# A nanobody against a bacterial ketosteroid isomerase-like protein

The target, a ketosteroid isomerase-like protein: MTPEECLRQYETASRNHDLDALLELIHDDAVYWFSNGTSHVGKPAIARAIRHNFETIEGEDYRILDPCWLIENDGCAVCTYRYEWAGKINGESMSGAGRGTCVMQRRGESWMVVHEHLSQGPAS

The starting nanobody: QVQLVESGGGLVQVGGSLRLSCVVSGSDVDLDFMGWYRQAPGKRREMVADILLAKGNVYAGSVKGRFTISRDNAKKTSYLQMNNVKPEDTGVYYCRLLDDESYWGQGTQVTVSS

Modelled complex:
């Protein structure tokens, strides 16, 4: 499995609201800096944040666009990307966009997310 | 046991401002997942604002640009700043905390008068 394939599995799990699949890609000690300026450390805290989003947004279409791999070696991968999402909240259509920096660490023949830094905007 | 207590409701004139507060107590729960909902007489409870960590703060279209959700984790308090209020903003405002299950406050009445 490549870092790009791990990123695409992350995207698919996010789009399908498959929390179990998503958490299999996240390191136990990961650190997430979310778009609202908060920091969550460790998989249980990150899982709670993601579950909130999944339970609030219905019919989500989530896309990771333009990944740029700044570092890719035997043990470490770092990319920047844009994201776009659309869905419904309490029956109202909503959408948004932002940017992410994803840091991955190799785990055997696969990759695990150890850090995500997310910010909102720019809008298209 | 988790308890949510809203305050700051009351009578406000059209075009005025009001700040609602929601204090969480009872358990050692971080407040990163707070939302504000409202219910007008005879209507379903509807989302007003929510803190979506990965997506940022989201707002119902009817309040966007006028209302702002925020929080103070040290005080275990969520805020809803209501500016330029309209008659249709009249209703009972509830805070919600999503943890293992959803917790709701008892609500605070906001009445917008002309």
């Amino acid at each position: 499995m490549t870092p790009e394939e791990c990123l695409r599995q992350y995207e698919t799990a996010s789009r399908n609201h498959d929390l179990d699949a998503l958490l299999e890609l996240i390191h136990d000690d990961a650190v997430y800096w979310f778009s609202n300026g908060t920091s969550h450390v460790g998989k249980p805290a990150i899982a709670r944040a993601i579950r909130h989003n999944f339970e609030t947004i219905e019919g989500e279409d989530y896309r990771i666009l333009d990944p740029c791999w700044l570092i890719e070696n035997d043990g470490c991968a770092v990319c920047t990307y844009r994201y776009e999402w659309a869905g419904k909240i309490n029956g109202e259509s909503m959408s948004g966009a932002g940017r992410g920096t994803c840091v991955m660490q190799r785990r055997g023949e696969s990759w695990m997310v150890v850090h995500e830094h997310l910010s909102q905007g720019p809008a298209s | 046991q988790v308890q949510l207590v809203e305050s700051g409701g009351g009578l406000v004139q059209v075009g005025g401002s009001l700040r609602l507060s929601c204090v969480v107590s009872g358990s050692d729960v971080d407040l990163d997942f707070m939302g504000w909902y409202r219910q007008a007489p005879g209507k379903r409870r509807e989302m007003v604002a929510d803190i979506l960590l990965a997506k940022g703060n989201v707002y119902a279209g009817s309040v966007k640009g006028r209302f702002t959700i925020s929080r103070d984790n040290a005080k275990k308090t969520s805020y809803l700043q209501m500016n330029n209020v309209k008659p249709e903003d009249t209703g009972v405002y509830y805070c919600r905390l999503l943890d293992d299950e959803s917790y709701w406050g008892q609500g605070t009445q906001v009445t917008v008068s002309s």

The site combined a helical face of the target, including R48, A49, H52 and N53, with strands bearing F34, H40, Y83, W85 and I89. The nanobody met it mainly through CDR2, with contributions from CDR1, CDR3 and the framework. Residues are numbered sequentially along each chain, without an antibody numbering scheme.

All structures and effects on binding described here were computed by a prediction model, not measured. Each candidate was made from the best design so far, called the reference, and compared with it. The starting nanobody was the first reference.

## I51V/L53I/L98G/D99S

In the binder's CDR2, I51 lay against target N36, while L53 rested on target F34, H40 and A49. In CDR3, L98 touched target H52 and E55, and D99 grazed R48. With all four replaced, predicted binding was about the same, and the reference stayed.

I53 retained the leucine's packing partners, and S99 reached target H52 as G98 largely let go of it. Similar branched side chains probably preserved the fit of CDR2.

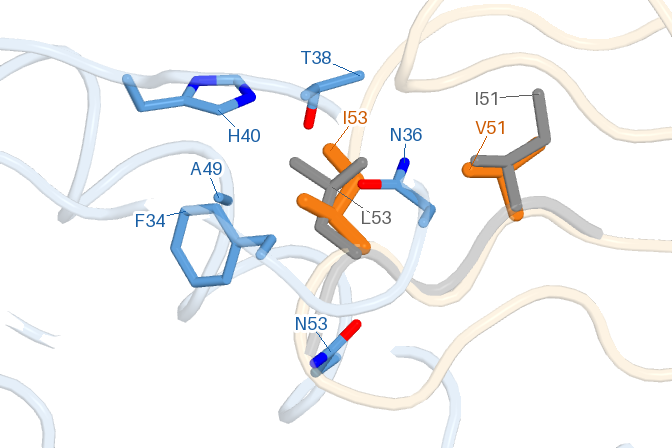
Binder substitutions L53I and I51V near target F34, N36, H40 and A49, with old side chains gray, new ones orange and target residues blue. Here and below, any dashes link polar atoms that lie close in one sampled model; the text follows the consensus of the predictions, so the two can differ.

## F33W/I51Y/G56E/Y59I

Binder F33, in CDR1, covered target R48, A49 and H52, and the backbone of binder I51 hydrogen-bonded to that histidine. In CDR2, G56 and Y59 made only glancing contact. The result was a predicted loss.

The model could not place this candidate reliably. Added bulk at three positions may have crowded the interface, but no single cause could be identified.

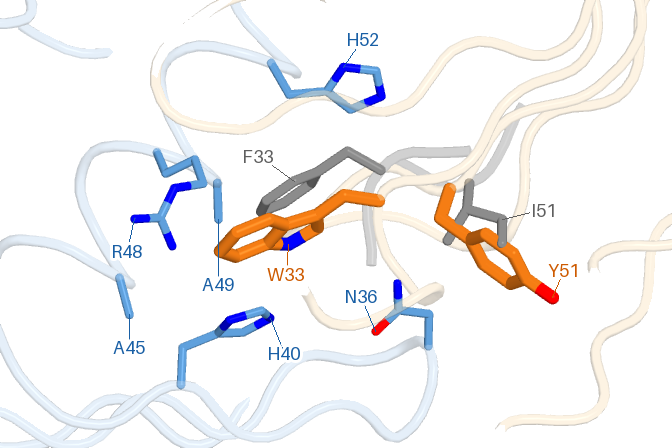
F33W and I51Y beside target N36, R48, A49 and H52.

## L53V

This substitution shortened the binder leucine that lay on target F34, H40 and A49. Predicted binding was essentially unchanged, and the leucine was retained.

Valine still reached F34 and A49, exchanged H40 for N36, and made a backbone hydrogen bond to target N53. The patch apparently accepted a smaller hydrophobic group.

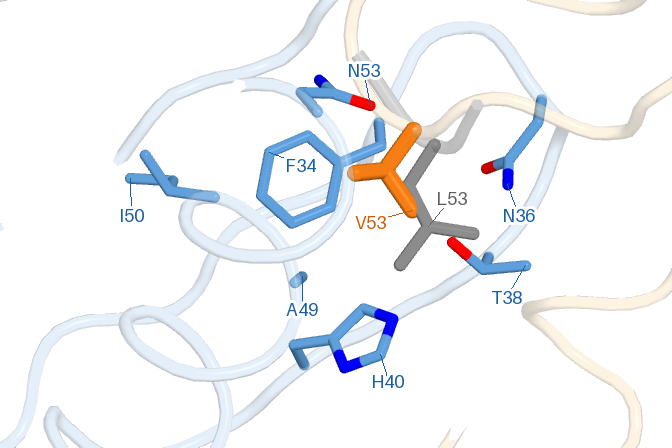
L53V among target F34, N36, H40, A49 and N53.

## D32G/L52F/A54K/G56L

Binder D32, in CDR1, hydrogen-bonded to target H40. In CDR2, L52 rested on target T56 and I57, A54 touched target F34, and G56 skimmed the surface. Predicted binding was weaker.

No dependable complex emerged. A lysine beside the nonpolar F34 could have been costly, although the other substitutions were equally untested alone.

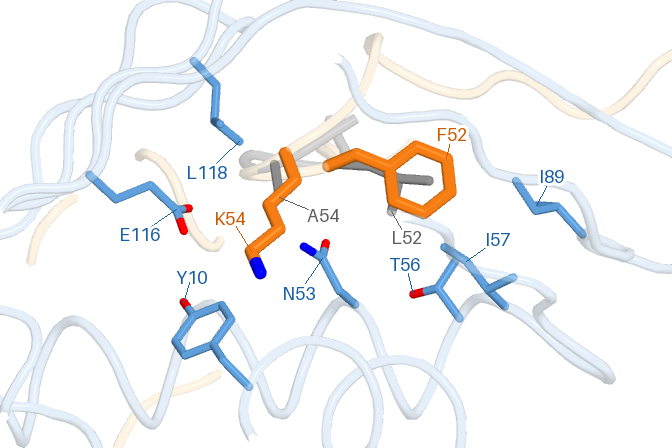
A54K and L52F with target N53, T56, I57 and L118.

## G56K/N57Y/L98S

Binder G56 and its CDR2 neighbor N57 only brushed target N36 and Q120, whereas L98 lay against target H52 and E55. Replacing them brought a predicted loss and left the binding mode uncertain.

Glycine at 98 had been tolerated in an earlier combination, so suspicion fell more on the enlarged CDR2 residues than on the serine.

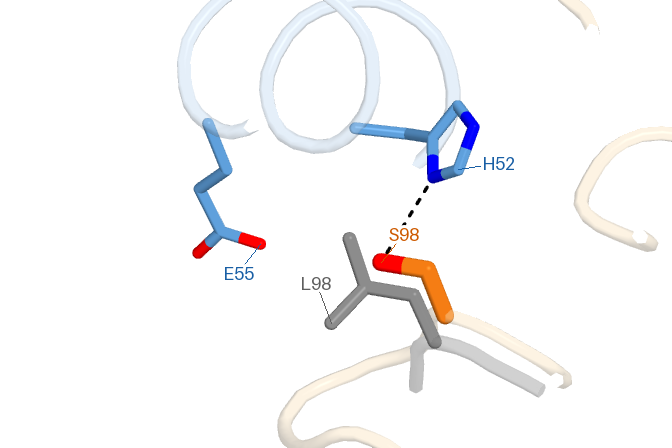
L98S next to target H52 and E55.

## D50Q/L53V/K55V/G56Q

All four positions lay in CDR2. Binder D50 hydrogen-bonded to target H52, L53 sat on F34 and A49, K55 formed a salt bridge with target E60, and G56 hardly engaged. Predicted binding held roughly level, so the reference stood.

The D50 bond and the salt bridge disappeared, but V55 nestled against target Y83 and W85, and Q56 against Q120. These contacts may have compensated. Position 56 could evidently carry a side chain in some settings.

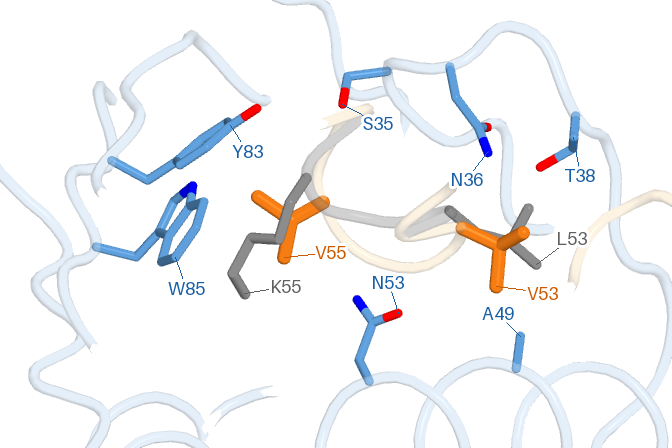
L53V and K55V near target S35, A49, N53, Y83 and W85.

## D50I/K55R/G56R/Y59L

Here the binder residues bonded to target H52 and E60, D50 and K55, changed along with the lightly engaged G56 and Y59. The candidate's predicted binding was weaker.

Its placement was unresolved. Arginine could in principle have maintained the salt bridge, so this combination said little about K55R itself.

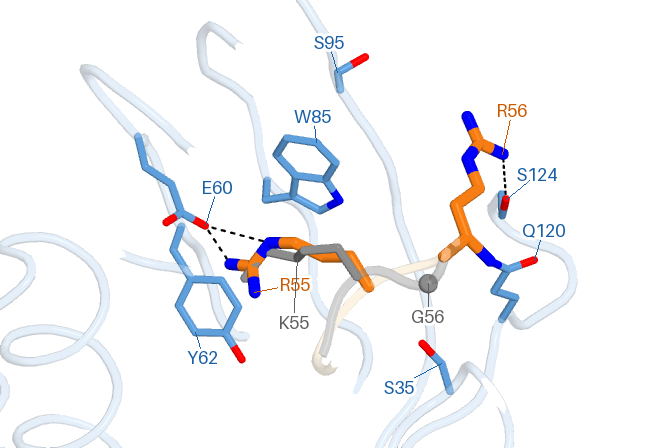
K55R and G56R with target E60, Y62, W85 and Q120.

## A54E/N57I/V58T

Binder A54 adjoined target F34, N57 was peripheral, and V58, also in CDR2, leaned on target W85 and I89. A predicted loss followed, with no reliable geometry to inspect.

Placing a charge at 54 and a hydroxyl at 58 may have spoiled hydrophobic contacts, since polar groups are costly to bury without partners.

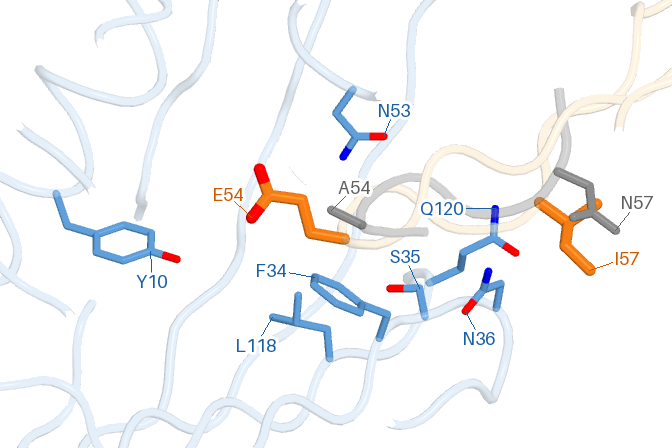
A54E and N57I near target F34, S35, N36 and Q120.

## D32T/L52V/K55Q/G56V

These substitutions replaced binder D32 at target H40, L52 at T56 and I57, K55 at E60, and the barely involved G56. Predicted binding weakened.

The model found no convincing arrangement. Shortening the leucine and neutralizing the lysine might both have mattered, though K55 had already proved replaceable in another combination.

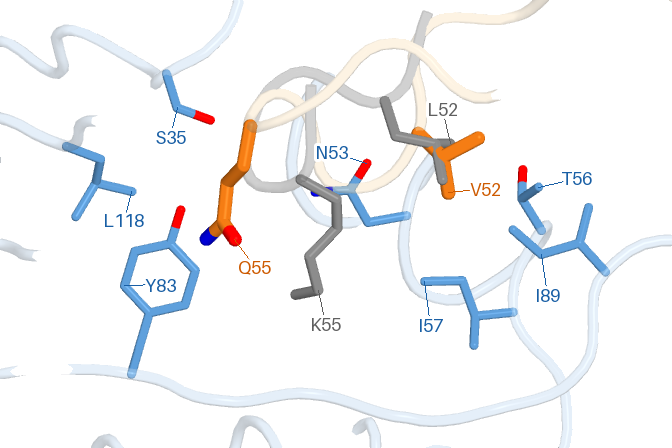
K55Q and L52V with target T56, I57, Y83 and I89.

## D32E/N57Q/Y59K

Binder D32 bonded to target H40, while N57 and Y59 sat at the margin, the latter by target M94. This candidate registered a predicted loss.

It could not be positioned with confidence. Two substitutions merely added a methylene group and the third was peripheral, so the original contacts offered no clear explanation.

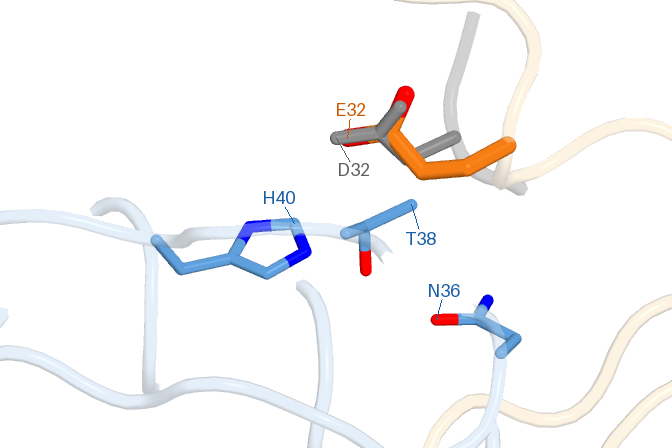
D32E beside target N36, T38 and H40.

## L53I/R96L/D99V

Binder L53 covered target F34, H40 and A49. In CDR3, R96 had no persistent partner and D99 just reached target R48. There was no appreciable change in predicted binding, and none of the three was adopted.

I53 stayed on F34 and A49, while L96 and V99 contributed little contact. Once again, a branched hydrophobic residue seemed sufficient at 53.

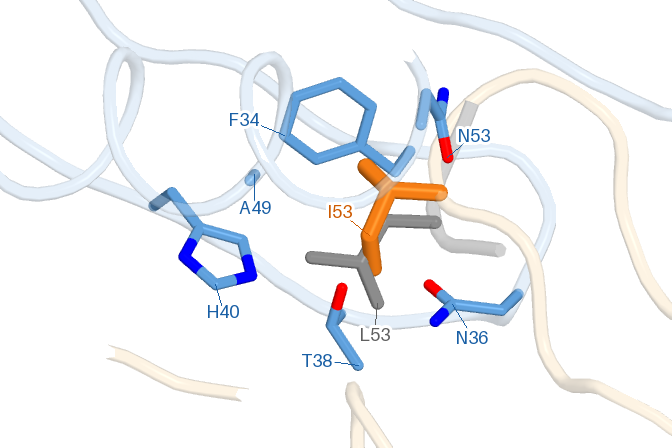
L53I facing target F34, H40, A49 and N53.

## L53K

Lysine alone replaced the binder leucine seated on target F34, H40 and A49. Predicted binding was weaker, and the complex was no longer well defined.

Because isoleucine and valine had been tolerated, the likely difficulty was a long, charged side chain on a largely nonpolar patch.

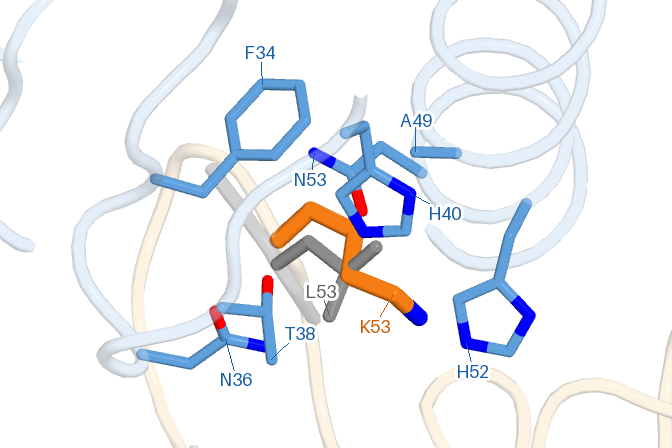
L53K near target F34, H40, A49 and H52.

## L52P

Binder L52 lay across target T56 and I57. Changing it to proline produced a predicted loss, with no trustworthy placement.

Proline lacks leucine's reach, restricts the backbone and has no amide hydrogen. Either poorer packing or a distorted CDR2 could have been responsible.

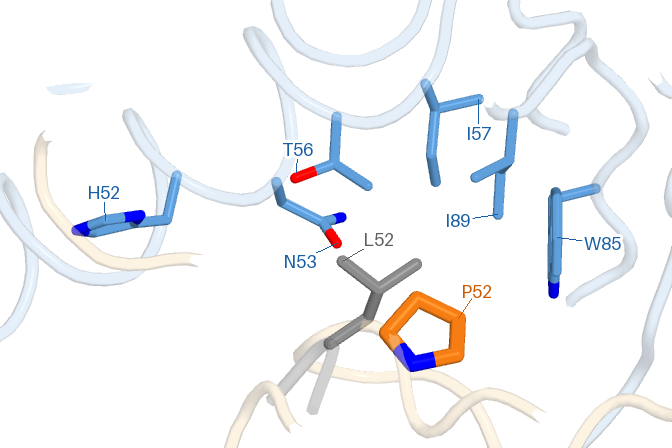
L52P with target N53, T56, I57 and W85.

## D50N/L53M/K55F/G56Y

This CDR2 combination altered binder D50 at target H52, L53 at F34 and A49, K55 at E60 and W85, and the marginal G56. Predicted binding came out weaker.

The model did not settle on a complex. Adjacent aromatic rings may have overfilled the space, but their effect could not be separated from the rest.

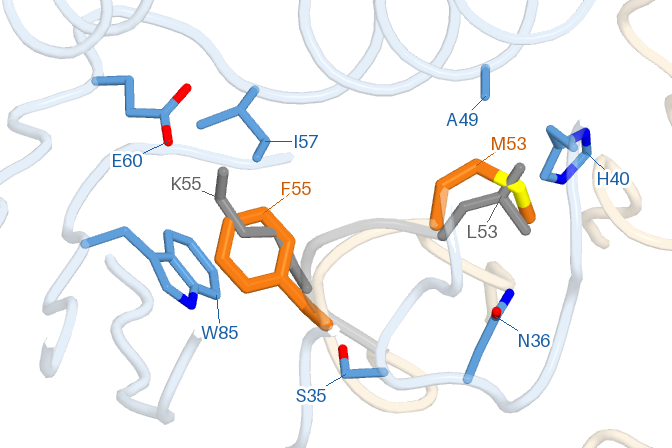
K55F and L53M near target H40, A49, E60 and W85.

## D32P/D50E/L52M

Binder D32 and D50 hydrogen-bonded to target H40 and H52, respectively, and L52 contacted target T56 and I57. Their replacement gave a predicted loss and an indeterminate structure.

Every candidate that changed L52 had fared poorly, suggesting a preference for leucine's shape, although only proline had been examined alone.

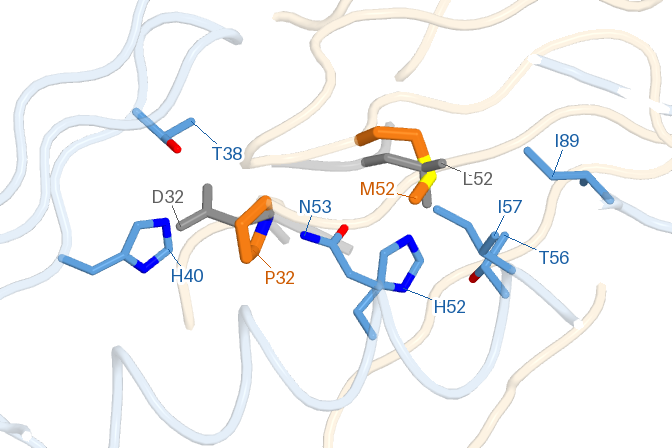
L52M and D32P with target H40, H52, T56 and I57.

## D32N/F33D/K55R/L98D

In the binder, D32 engaged target H40, and F33 covered R48, A49 and H52. K55 paired with target E60, and L98 touched H52 and E55. Predicted binding was much stronger, and this candidate became the reference.

R55 maintained the salt bridge and lay against target Y62 and W85. D33 hydrogen-bonded to target H52, while binder D50 and I51 lost their bonds to it. D98 also touched this histidine, and the N32 backbone bonded to target N36.

Arginine's flat, charged end plausibly suited an acid flanked by aromatic rings. However, K55R had also appeared in a weaker candidate, and the predicted gain belonged to the four substitutions together.

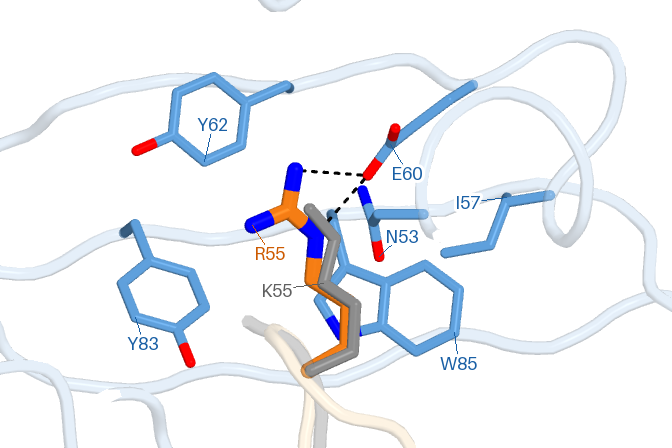
K55R among target E60, Y62, Y83 and W85.

## D33Y/A54L/Y59F

In the new reference, binder D33 bonded to target H52. A54 touched target F34 and N53, with backbone bonds to S35 and Y83, and Y59 grazed M94. The outcome was a predicted gain, and all three substitutions were carried forward.

Y33 covered target R48, A49 and H52 as the original phenylalanine had, and added hydrogen bonds to H40 and the A49 backbone. L54 reached target Y32, F34, A49 and I50, while F59 remained peripheral.

Leucine probably filled a hydrophobic recess that alanine had left partly empty, consistent with the poor showing of candidates charged at 54. Its contribution could not be separated from the tyrosine's.

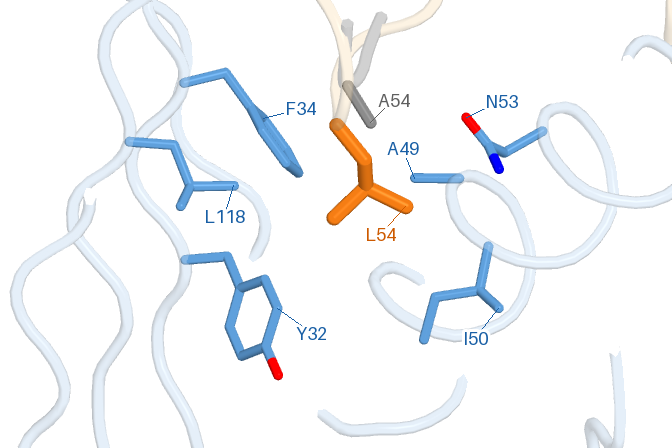
A54L against target Y32, F34, A49 and I50.

## D98Y

Binder D98, in CDR3, touched and hydrogen-bonded to target H52, bonded through its backbone to R48, and lay close to the acidic target E55. With tyrosine there, predicted binding was stronger, and the candidate became the reference.

Y98 gave up the hydrogen bond to H52 but still rested on it and kept the backbone bond to R48. Relief of repulsion from E55 was a likely reason, perhaps helped by an aromatic ring against the histidine.

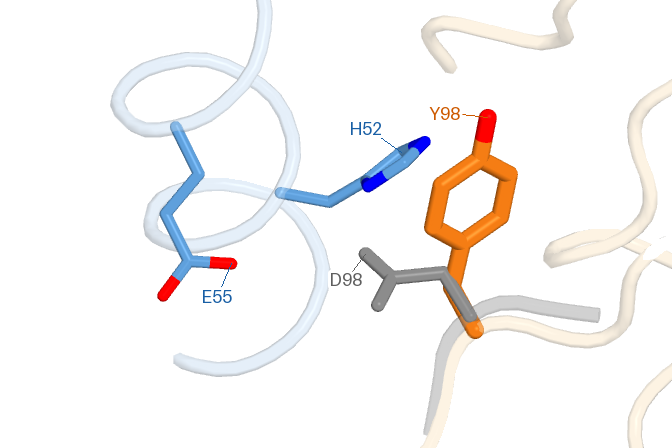
D98Y beside target H52 and E55.

## G56D

In the reference, binder G56 made only faint contact with target Q120. Substituting aspartate caused a large predicted loss, and glycine was kept.

D56 touched and hydrogen-bonded to Q120, but binder N32 lost its bonds to target N36 and T38, and binder L53 left H40. The new contact may have shifted the loops at the expense of others. Since glutamine had been tolerated here in an earlier combination, the charge or the surrounding sequence probably mattered as well as size.

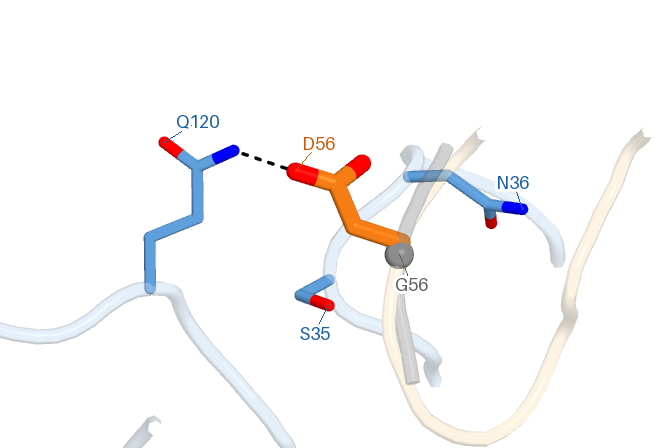
G56D near target S35, N36 and Q120.

## The resulting design

The best design was the candidate that introduced D98Y. Relative to the start it carried D32N/F33Y/A54L/K55R/Y59F/L98Y, with much stronger predicted binding and a confidently modelled interface.

Its sequence: QVQLVESGGGLVQVGGSLRLSCVVSGSDVDLNYMGWYRQAPGKRREMVADILLLRGNVFAGSVKGRFTISRDNAKKTSYLQMNNVKPEDTGVYYCRLYDDESYWGQGTQVTVSS

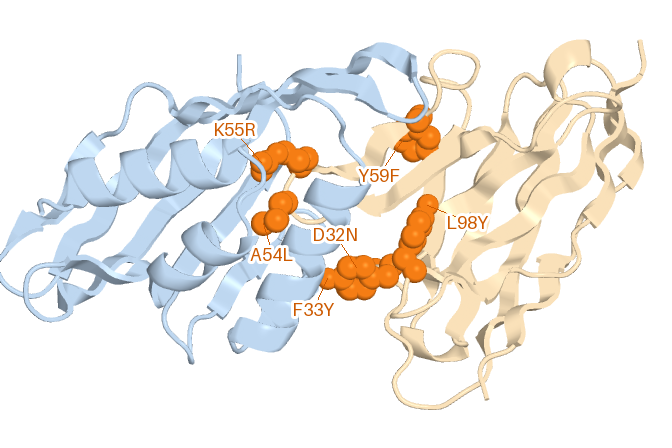
The whole final complex, with the target pale blue, the binder pale orange and side chains that differ from the start as orange spheres.

## What the predictions favored

The predictions favored a hydrophobic CDR2 at the center of the interface. Binder L52 covered target T56 and I57, and V58 met W85 and I89. Position 53 accepted leucine, isoleucine or valine against target F34 and A49, while leucine at 54 reached further, to target Y32 and I50. Beside this core, binder R55 paired with target E60 and lay against Y62 and W85.

On the helical face, the preferred design used tyrosines at binder 33 and 98, both resting on target H52. Hydrogen bonds ran from binder N32 to target N36 and T38, from Y33 to H40, and from D50 to H52, while binder D99 formed a salt bridge with R48. Of the retained substitutions, only the tyrosine at 98 was tested alone.

The clearest things to avoid, according to single substitutions, were proline at binder 52, lysine at 53, aspartate at 56, and aspartate at 98 near target E55. Combined substitutions argued more tentatively against charge at 54 and against replacing L52 at all. At 56, the predictions favored keeping glycine, since no candidate with a side chain there improved on its reference.